# Fitting a nanobody to a DNA repair methyltransferase

A surface that mixes charged side chains, exposed backbone and small hydrophobic patches poses a chemical problem: a binder must cover the nonpolar parts while compensating polar groups for the water they lose. Here that surface belonged to methylated-DNA--[protein]-cysteine S-methyltransferase from Alphaproteobacteria. All structures and effects on binding were computed, not measured.

Target sequence: MKKLNGTKFQISVWKEIKKIPRGQTKTYKDIAVALKKPKSSRAVANACGKNPLLIEIPCHRVIRSDGKLGGYSGKGGMKQKRKLLKEEGAL

Starting nanobody: QLQLVESGGGLVQPGGSLRLSCEASGSDFSIRTAAWYRQAPGKQRELVAWILADGDAEYADSVKGRFTISRDNAKNTVYLQMNSLRPEDTAIYYCAAQIREDSLYKRHWGKGTPVTVSS

Computed backbone of the complex, before any changes:
């Protein structure tokens, strides 16, 4: 069982991200709406950036509402995020 | 049910051009990312080109400078302009698009349109 350390808000974001299946994506706004905080998209993105378990919490599957990929805190940044999404068929 | 329908394939001579179209059938639709894939006989399906909602596009090295992907969001349509065609471009071309369903973007596939480049 993997231990999640963070604020209550961060943990709720990571739990929502964990639900995203391989090959599918959500937007930061989608996560904010799911948490009943529809104006918190920036805070959601910040929580994604503090993701402690990049393999188990697939933050690369979260992108911007405008269609841009957004950031990625893992090694390789946006290029790695794009590669992961292509490999999963999410692009 | 939402479907992607490709058109524009056919037989063309080397050096010729074709324009493939992919239209999403259905009501309102939010394509975020669209792509063209191709599969030649006996080979794995490969990514040819893809395009983000904002028009940013990338291409496989084998088609750079010859193929152009574009989109018309008002018509829910994605295009692949294929110029300077070679026999090696012979394949079934598949449209794929990430389309929003129940707050998720899921990839949908068309049934494919055959392209044959030969004398």
């Amino acid at each position: 069982m993997k231990k999640l350390n963070g604020t209550k808000f961060q943990i709720s974001v990571w739990k929502e991200i964990k639900k995203i299946p391989r090959g599918q994506t959500k937007t930061y706004k989608d996560i904010a709406v799911a948490l009943k905080k529809p104006k918190s998209s920036r805070a959601v993105a910040n929580a994604c950036g503090k993701n402690p378990l990049l393999i188990e919490i697939p933050c690369h599957r979260v992108i911007r509402s405008d269609g841009k990929l957004g950031g990625y805190s893992g090694k390789g940044g946006m290029k790695q995020k794009r590669k992961l999404l292509k490999e999963e068929g999410a692009l | 049910q939402l479907q992607l329908v490709e058109s524009g394939g056919g037989l063309v001579q080397p050096g010729g051009s074709l324009r493939l179209s992919c239209e999403a059938s259905g009501s309102d639709f939010s394509i975020r990312t669209a792509a063209w894939y191709r599969q030649a006989p006996g080979k794995q399906r490969e990514l040819v080109a893809w395009i983000l909602a904002d028009g940013d596009a990338e291409y496989a090295d084998s088609v750079k400078g010859r193929f152009t992907i574009s989109r018309d969001n008002a018509k829910n349509t994605v295009y692949l302009q294929m110029n300077s065609l070679r026999p090696e471009d012979t394949a079934i071309y598949y449209c794929a698009a990430q389309i929003r369903e129940d707050s998720l973007y899921k990839r949908h596939w068309g049934k494919g349109t055959p392209v044959t480049v030969s004398s």

Residues are numbered sequentially along each chain, not by an antibody scheme. Every change was in the binder, and each mutant was compared with its parent, the best design so far.

## 1. Ala53Leu, Gln98Ser

Ala53 in CDR2 rested on target Gly67, and Gln98 in CDR3 hydrogen-bonded to the target backbone at Gly89 and Ala90. Predicted binding was essentially unchanged, so the parent stayed. Leu53 kept its contact and Ser98 only grazed Ala90, a loss perhaps offset by binder Tyr105 meeting target Thr27.

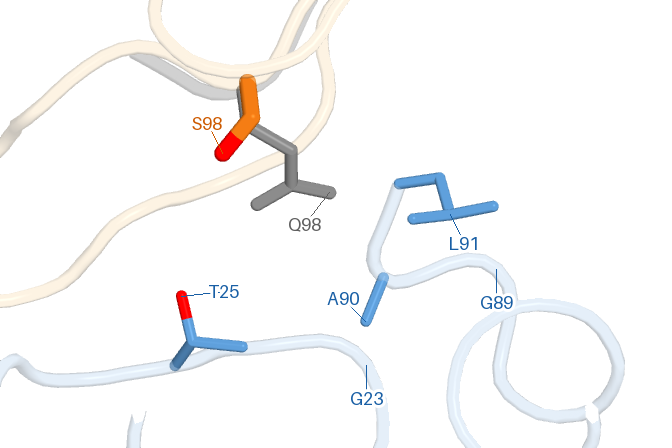
Gln98Ser near target Gly89 and Ala90, with the old side chain gray, the new one orange and target residues blue. Each close-up shows one of several predicted models, with close polar atoms joined by dashes; the text counts only contacts that most of the models share.

## 2. Trp50Asp, Gln98Met, Arg100His, Arg107Gln

Trp50 lay against target Arg82, Lys86 and Leu91, Arg100 paired with target Asp30, and Gln98 and Arg107 bonded to target backbone. The mutant ranked worse and could not be placed reliably. No single change could be blamed.

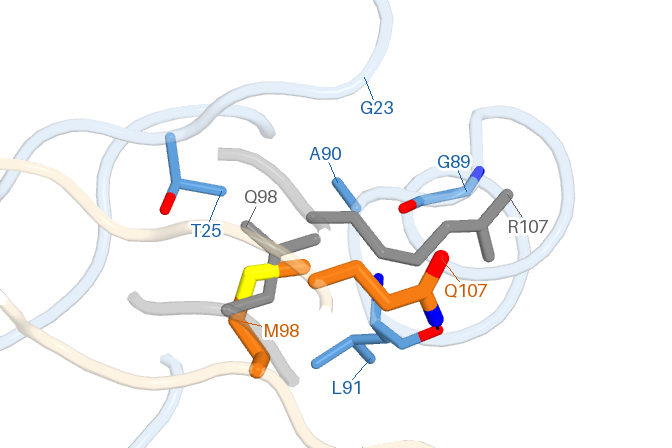
Gln98Met and Arg107Gln near target Gly89, Ala90 and Leu91.

## 3. Arg32Phe

Arg32 in CDR1 leaned on target Ile63 and Gly67. Phenylalanine was predicted to weaken binding. A ring might seem suited to such nonpolar neighbors, and no dependable structure emerged to explain the result.

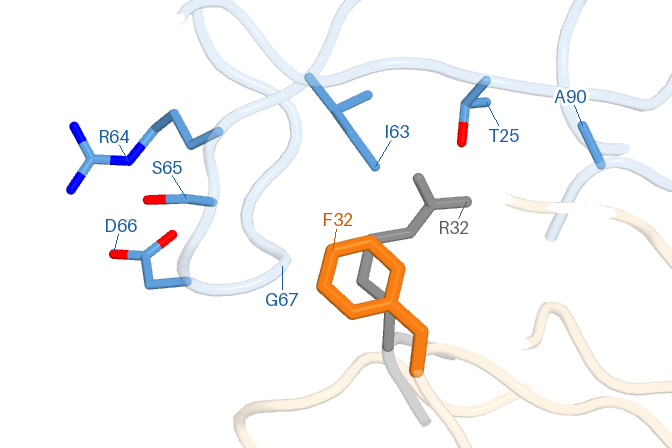
Arg32Phe near target Ile63 and Gly67.

## 4. Asp56Glu

Asp56 in CDR2 scarcely reached target Arg82. The mutant ranked level with the parent and was not kept. The longer glutamate formed a salt bridge with Arg82, but the cost of shedding water may have cancelled the gain.

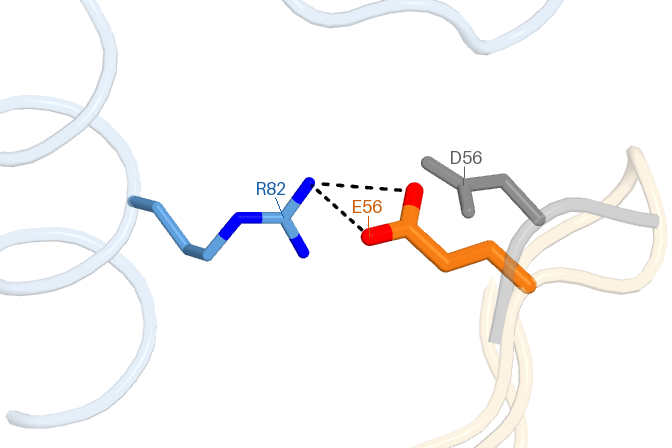
Asp56Glu beside target Arg82.

## 5. Arg100Lys

Arg100 in CDR3 formed a salt bridge with target Asp30. With lysine, predicted binding was reduced, and the binder's placement was uncertain. Charge alone seemed insufficient, perhaps because arginine offers more reach and more hydrogen bonds.

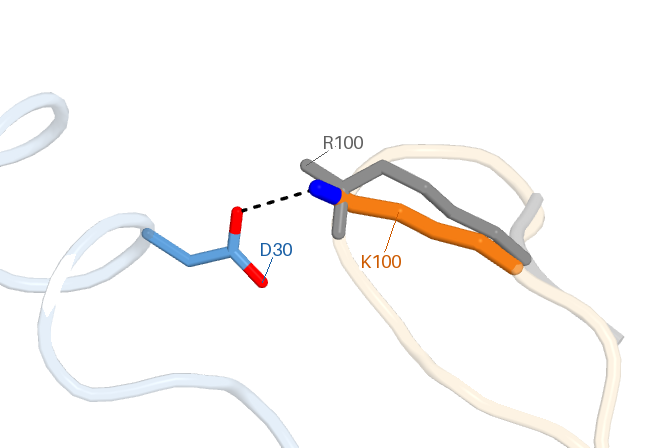
Arg100Lys beside target Asp30.

## 6. Phe29Tyr, Asp56Glu, Glu58Asp, Gln98Lys

Phe29 had no lasting target contact, Asp56 brushed target Arg82, Glu58 paired with target Lys86, and Gln98 bonded to target backbone. This mutant came out behind in the prediction, without a trustworthy structure. Because Asp56Glu alone was neutral, suspicion fell on the other changes.

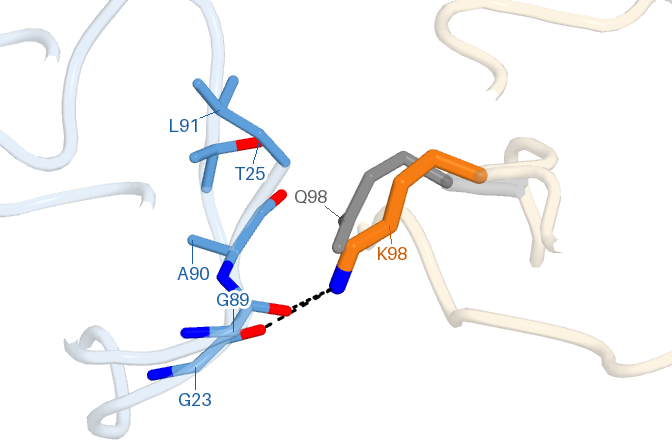
Gln98Lys near target Gly89 and Ala90.

## 7. Arg100His

This change again replaced the partner of target Asp30. By the model, the mutant was less likely to bind, and its orientation was unresolved. Histidine, short and mostly uncharged, probably could not sustain the salt bridge.

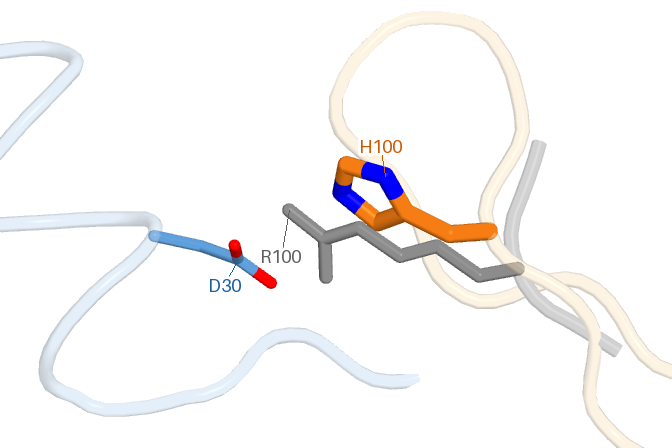
Arg100His beside target Asp30.

## 8. Arg32Phe, Trp50Leu, Asp56Glu, Leu104Thr

Arg32 touched target Ile63 and Gly67, while Trp50 covered target Arg82, Lys86 and Leu91. Asp56 grazed target Arg82, and Leu104 lay against target Gln24 and Lys26. Together the changes were predicted to strengthen binding, and this mutant became the parent.

Phe32 spread across target Ile63, Gly67, Leu69 and Leu91. Leu50 retained contact with target Lys86, and Glu56 bridged to target Arg82. Thr104 hydrogen-bonded to target Gln24 and the Thr25 backbone, while its neighbors Ser103 and Tyr105 gained contacts with target Lys26 and Ile63, respectively. Since Arg32Phe alone had ranked worse, the ring apparently depended on its surroundings, possibly on room freed by the smaller Leu50.

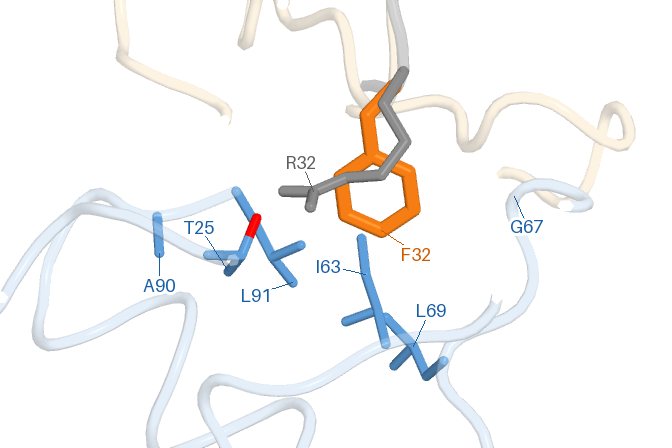
Arg32Phe among target Ile63, Gly67, Leu69 and Leu91.

## 9. Tyr105Phe

Tyr105 in CDR3 touched target Ile63 and shared a backbone-to-backbone hydrogen bond with target Thr25. Predicted binding was greatly reduced, with no credible placement. Neither contact obviously required the hydroxyl, so the size of the loss went unexplained.

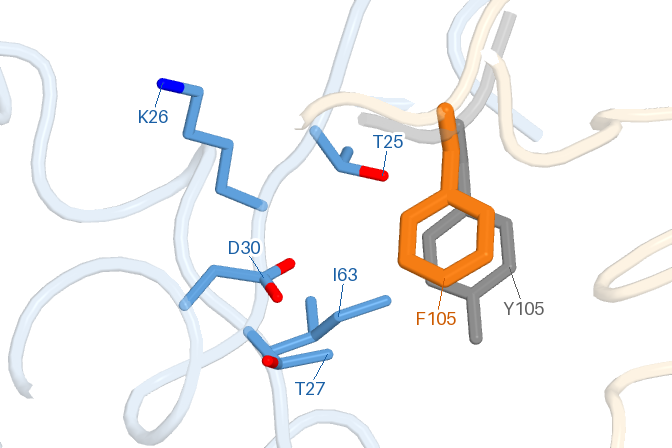
Tyr105Phe near target Thr25, Thr27 and Ile63.

## 10. Glu58Val

Glu58 in CDR2 made a salt bridge with target Lys86. The mutant ranked far worse and yielded no reliable complex. Valine, short and nonpolar, presumably left that lysine without its partner.

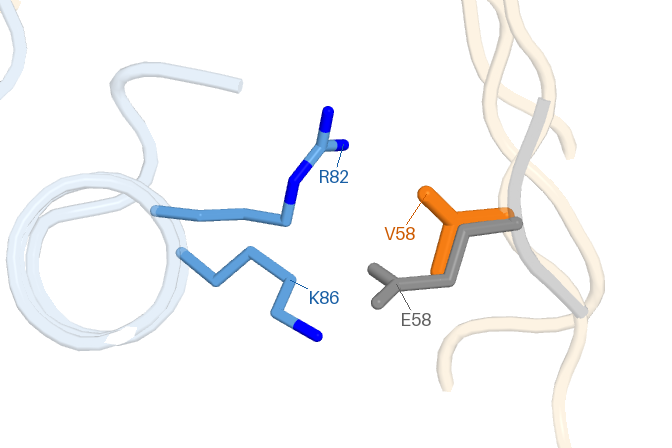
Glu58Val overlaid on the parent's pose, near target Arg82 and Lys86.

## 11. Leu52Thr, Glu58Asn, Arg100Leu, Tyr105Arg

Leu52 touched target Leu69, Glu58 and Arg100 paired with target Lys86 and Asp30, and Tyr105 met target Thr25 and Ile63. The combination came out far behind in the prediction and could not be positioned with confidence. Removing both salt bridges was a plausible cause, though no change was isolated.

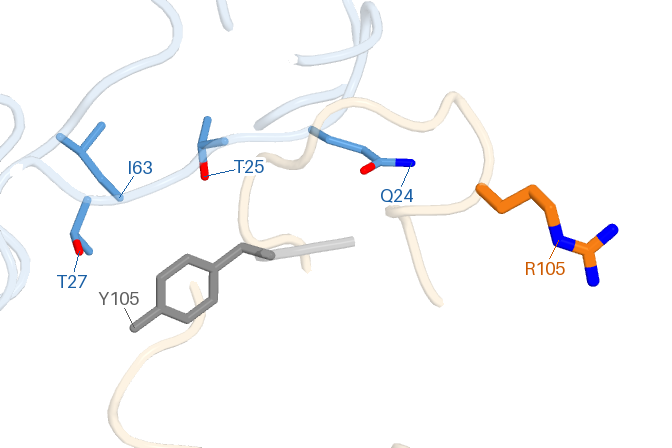
Tyr105Arg overlaid on the parent's pose, near target Thr25 and Ile63.

## 12. Gln98Asn

Gln98 bonded to the backbone of target Gly89 and Ala90 and now also touched target Leu91. Predicted binding improved, and asparagine was carried forward. Asn98 kept the Gly89 bond and lay against Ala90. Binder Leu52 gained contact with target Leu91, while Phe32 left target Leu69. The shorter amide may have held the backbone at a smaller cost in flexibility.

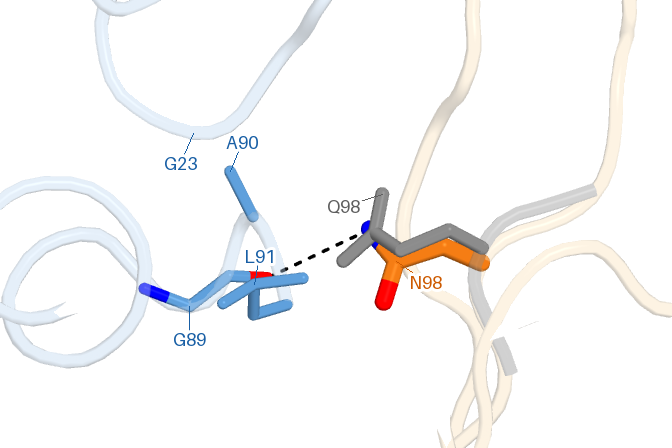
Gln98Asn near target Gly89, Ala90 and Leu91.

## 13. Ser30Asp

Binder Ser30 in CDR1 made no persistent contact with the target. The mutant ranked better and became the parent. The aspartate made none either, but binder Phe32 reached target Lys68 and Leu69, and binder Leu52 also met Leu69. The effect was probably indirect, through loop shape or attraction to the positively charged target.

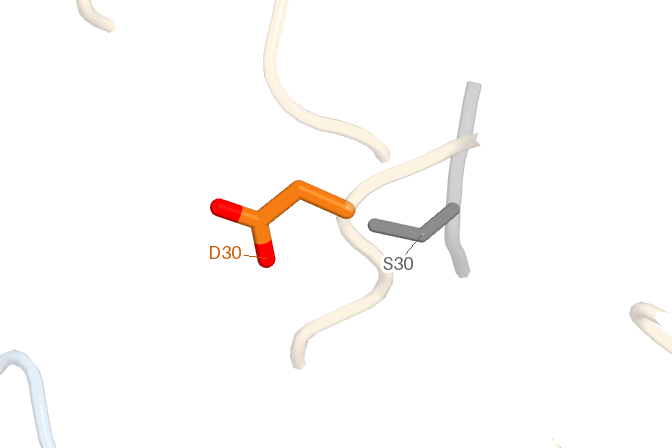
Ser30Asp, with no target residue close enough to draw.

## 14. Asp54Leu

Asp54 in CDR2 sat against target Gly67 and Lys68, forming a salt bridge with the lysine. Leucine was predicted to weaken binding sharply. The binder shifted, Leu54 merely brushed target Asp66, and CDR1 lost contacts with target Lys68, Leu69 and Leu91. Either the lost charge or leucine's shape could have displaced it.

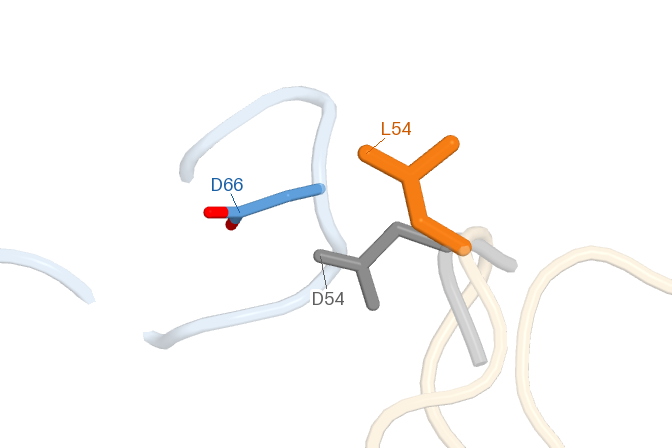
Asp54Leu near target Asp66, with the parent overlaid on the new pose.

## 15. Thr33Ala, Asp54Ile

Thr33 in CDR1 touched target Leu91, and Asp54 still paired with target Lys68. The mutant came out ahead in the prediction, and both changes were kept. Ala33 stayed on Leu91, now joined by binder Phe32, and Ile54 lay against target Gly67 and Lys68. The salt bridge was thus dispensable here. Isoleucine, branching nearer the backbone, may have fitted where leucine had not, or the smaller Ala33 may have let the loops settle.

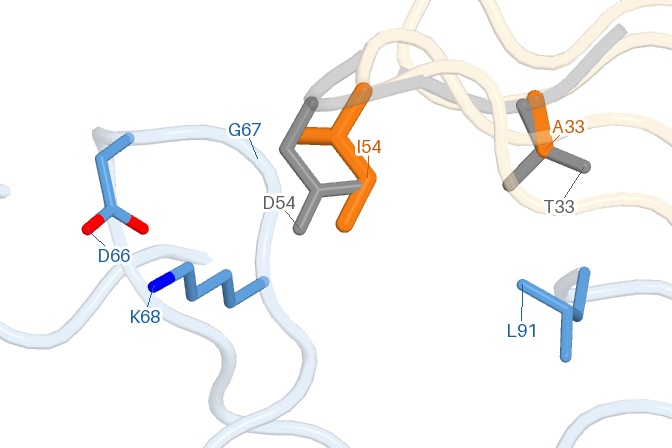
Asp54Ile and Thr33Ala near target Gly67, Lys68 and Leu91.

## 16. Phe32Ile, Ile54Leu, Ser103Glu, Lys106Glu

Phe32 covered the patch around target Ile63, and Ile54 met target Gly67 and Lys68. The Ser103 backbone bonded to target Lys26, and Lys106 touched target Gln24. By the model, this mutant was far less likely to bind, and no clear arrangement emerged. Losing the ring and revisiting leucine at 54 were both suspects, though the new acids could not be excluded.

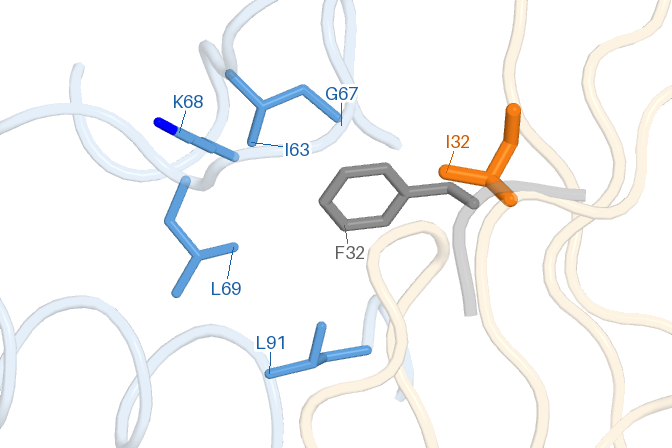
Phe32Ile overlaid on the parent's pose, near target Ile63, Leu69 and Leu91.

## 17. Phe32Trp, Asn98Leu, Arg100Glu, Arg107Gly

Phe32 occupied the same patch, Asn98 and Arg107 bonded to the target's C-terminal backbone, and Arg100 paired with target Asp30. Predicted binding was much reduced, leaving the geometry uncertain and the parent in place. An acid facing Asp30, lost hydrogen bonds and a bulkier ring could each have contributed.

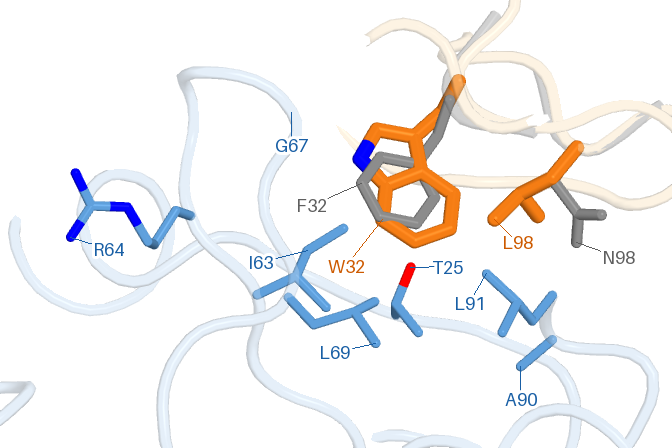
Phe32Trp and Asn98Leu overlaid on the parent's pose, near target Ile63, Ala90 and Leu91.

## What this target wants from a binder

Mutant 15 was the best design, ranking far better than the start, with a confidently modelled interface. It carried Ser30Asp, Arg32Phe, Thr33Ala, Trp50Leu, Asp54Ile, Asp56Glu, Gln98Asn and Leu104Thr.

Final nanobody: QLQLVESGGGLVQPGGSLRLSCEASGSDFDIFAAAWYRQAPGKQRELVALILAIGEAEYADSVKGRFTISRDNAKNTVYLQMNSLRPEDTAIYYCAANIREDSTYKRHWGKGTPVTVSS

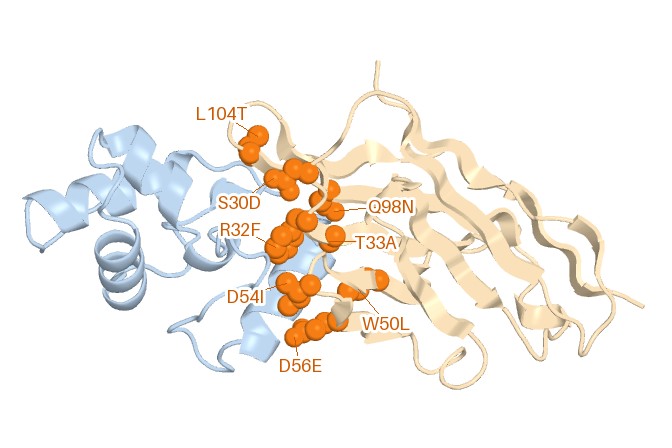
The final complex, with the target pale blue, the binder pale orange and side chains that differ from the start as orange spheres.

The predictions favored a nonpolar center, with binder Phe32 over target Ile63, Gly67, Leu69 and Leu91, supported by Ala33, Leu50, Leu52 and Ile54. These are best treated as a set, since the gains there came only in combination.

Around that center, they favored matched charges: glutamate at binder 58 for target Lys86 and Arg82, and arginine at 100 for target Asp30. Binder Glu56 added a salt bridge but no advantage alone, whereas aspartate at binder 30 helped without steady contact. In CDR3, the preferred design offered hydrogen bonds, from Asn98 and Arg107 to the target's C-terminal backbone and from Ser103, Thr104 and Tyr105 to target residues 24 to 26.

Single changes to the binder argued against lysine or histidine at 100, valine at 58, phenylalanine at 105 and leucine at 54. On this surface, even a chemically similar replacement could carry a large predicted cost.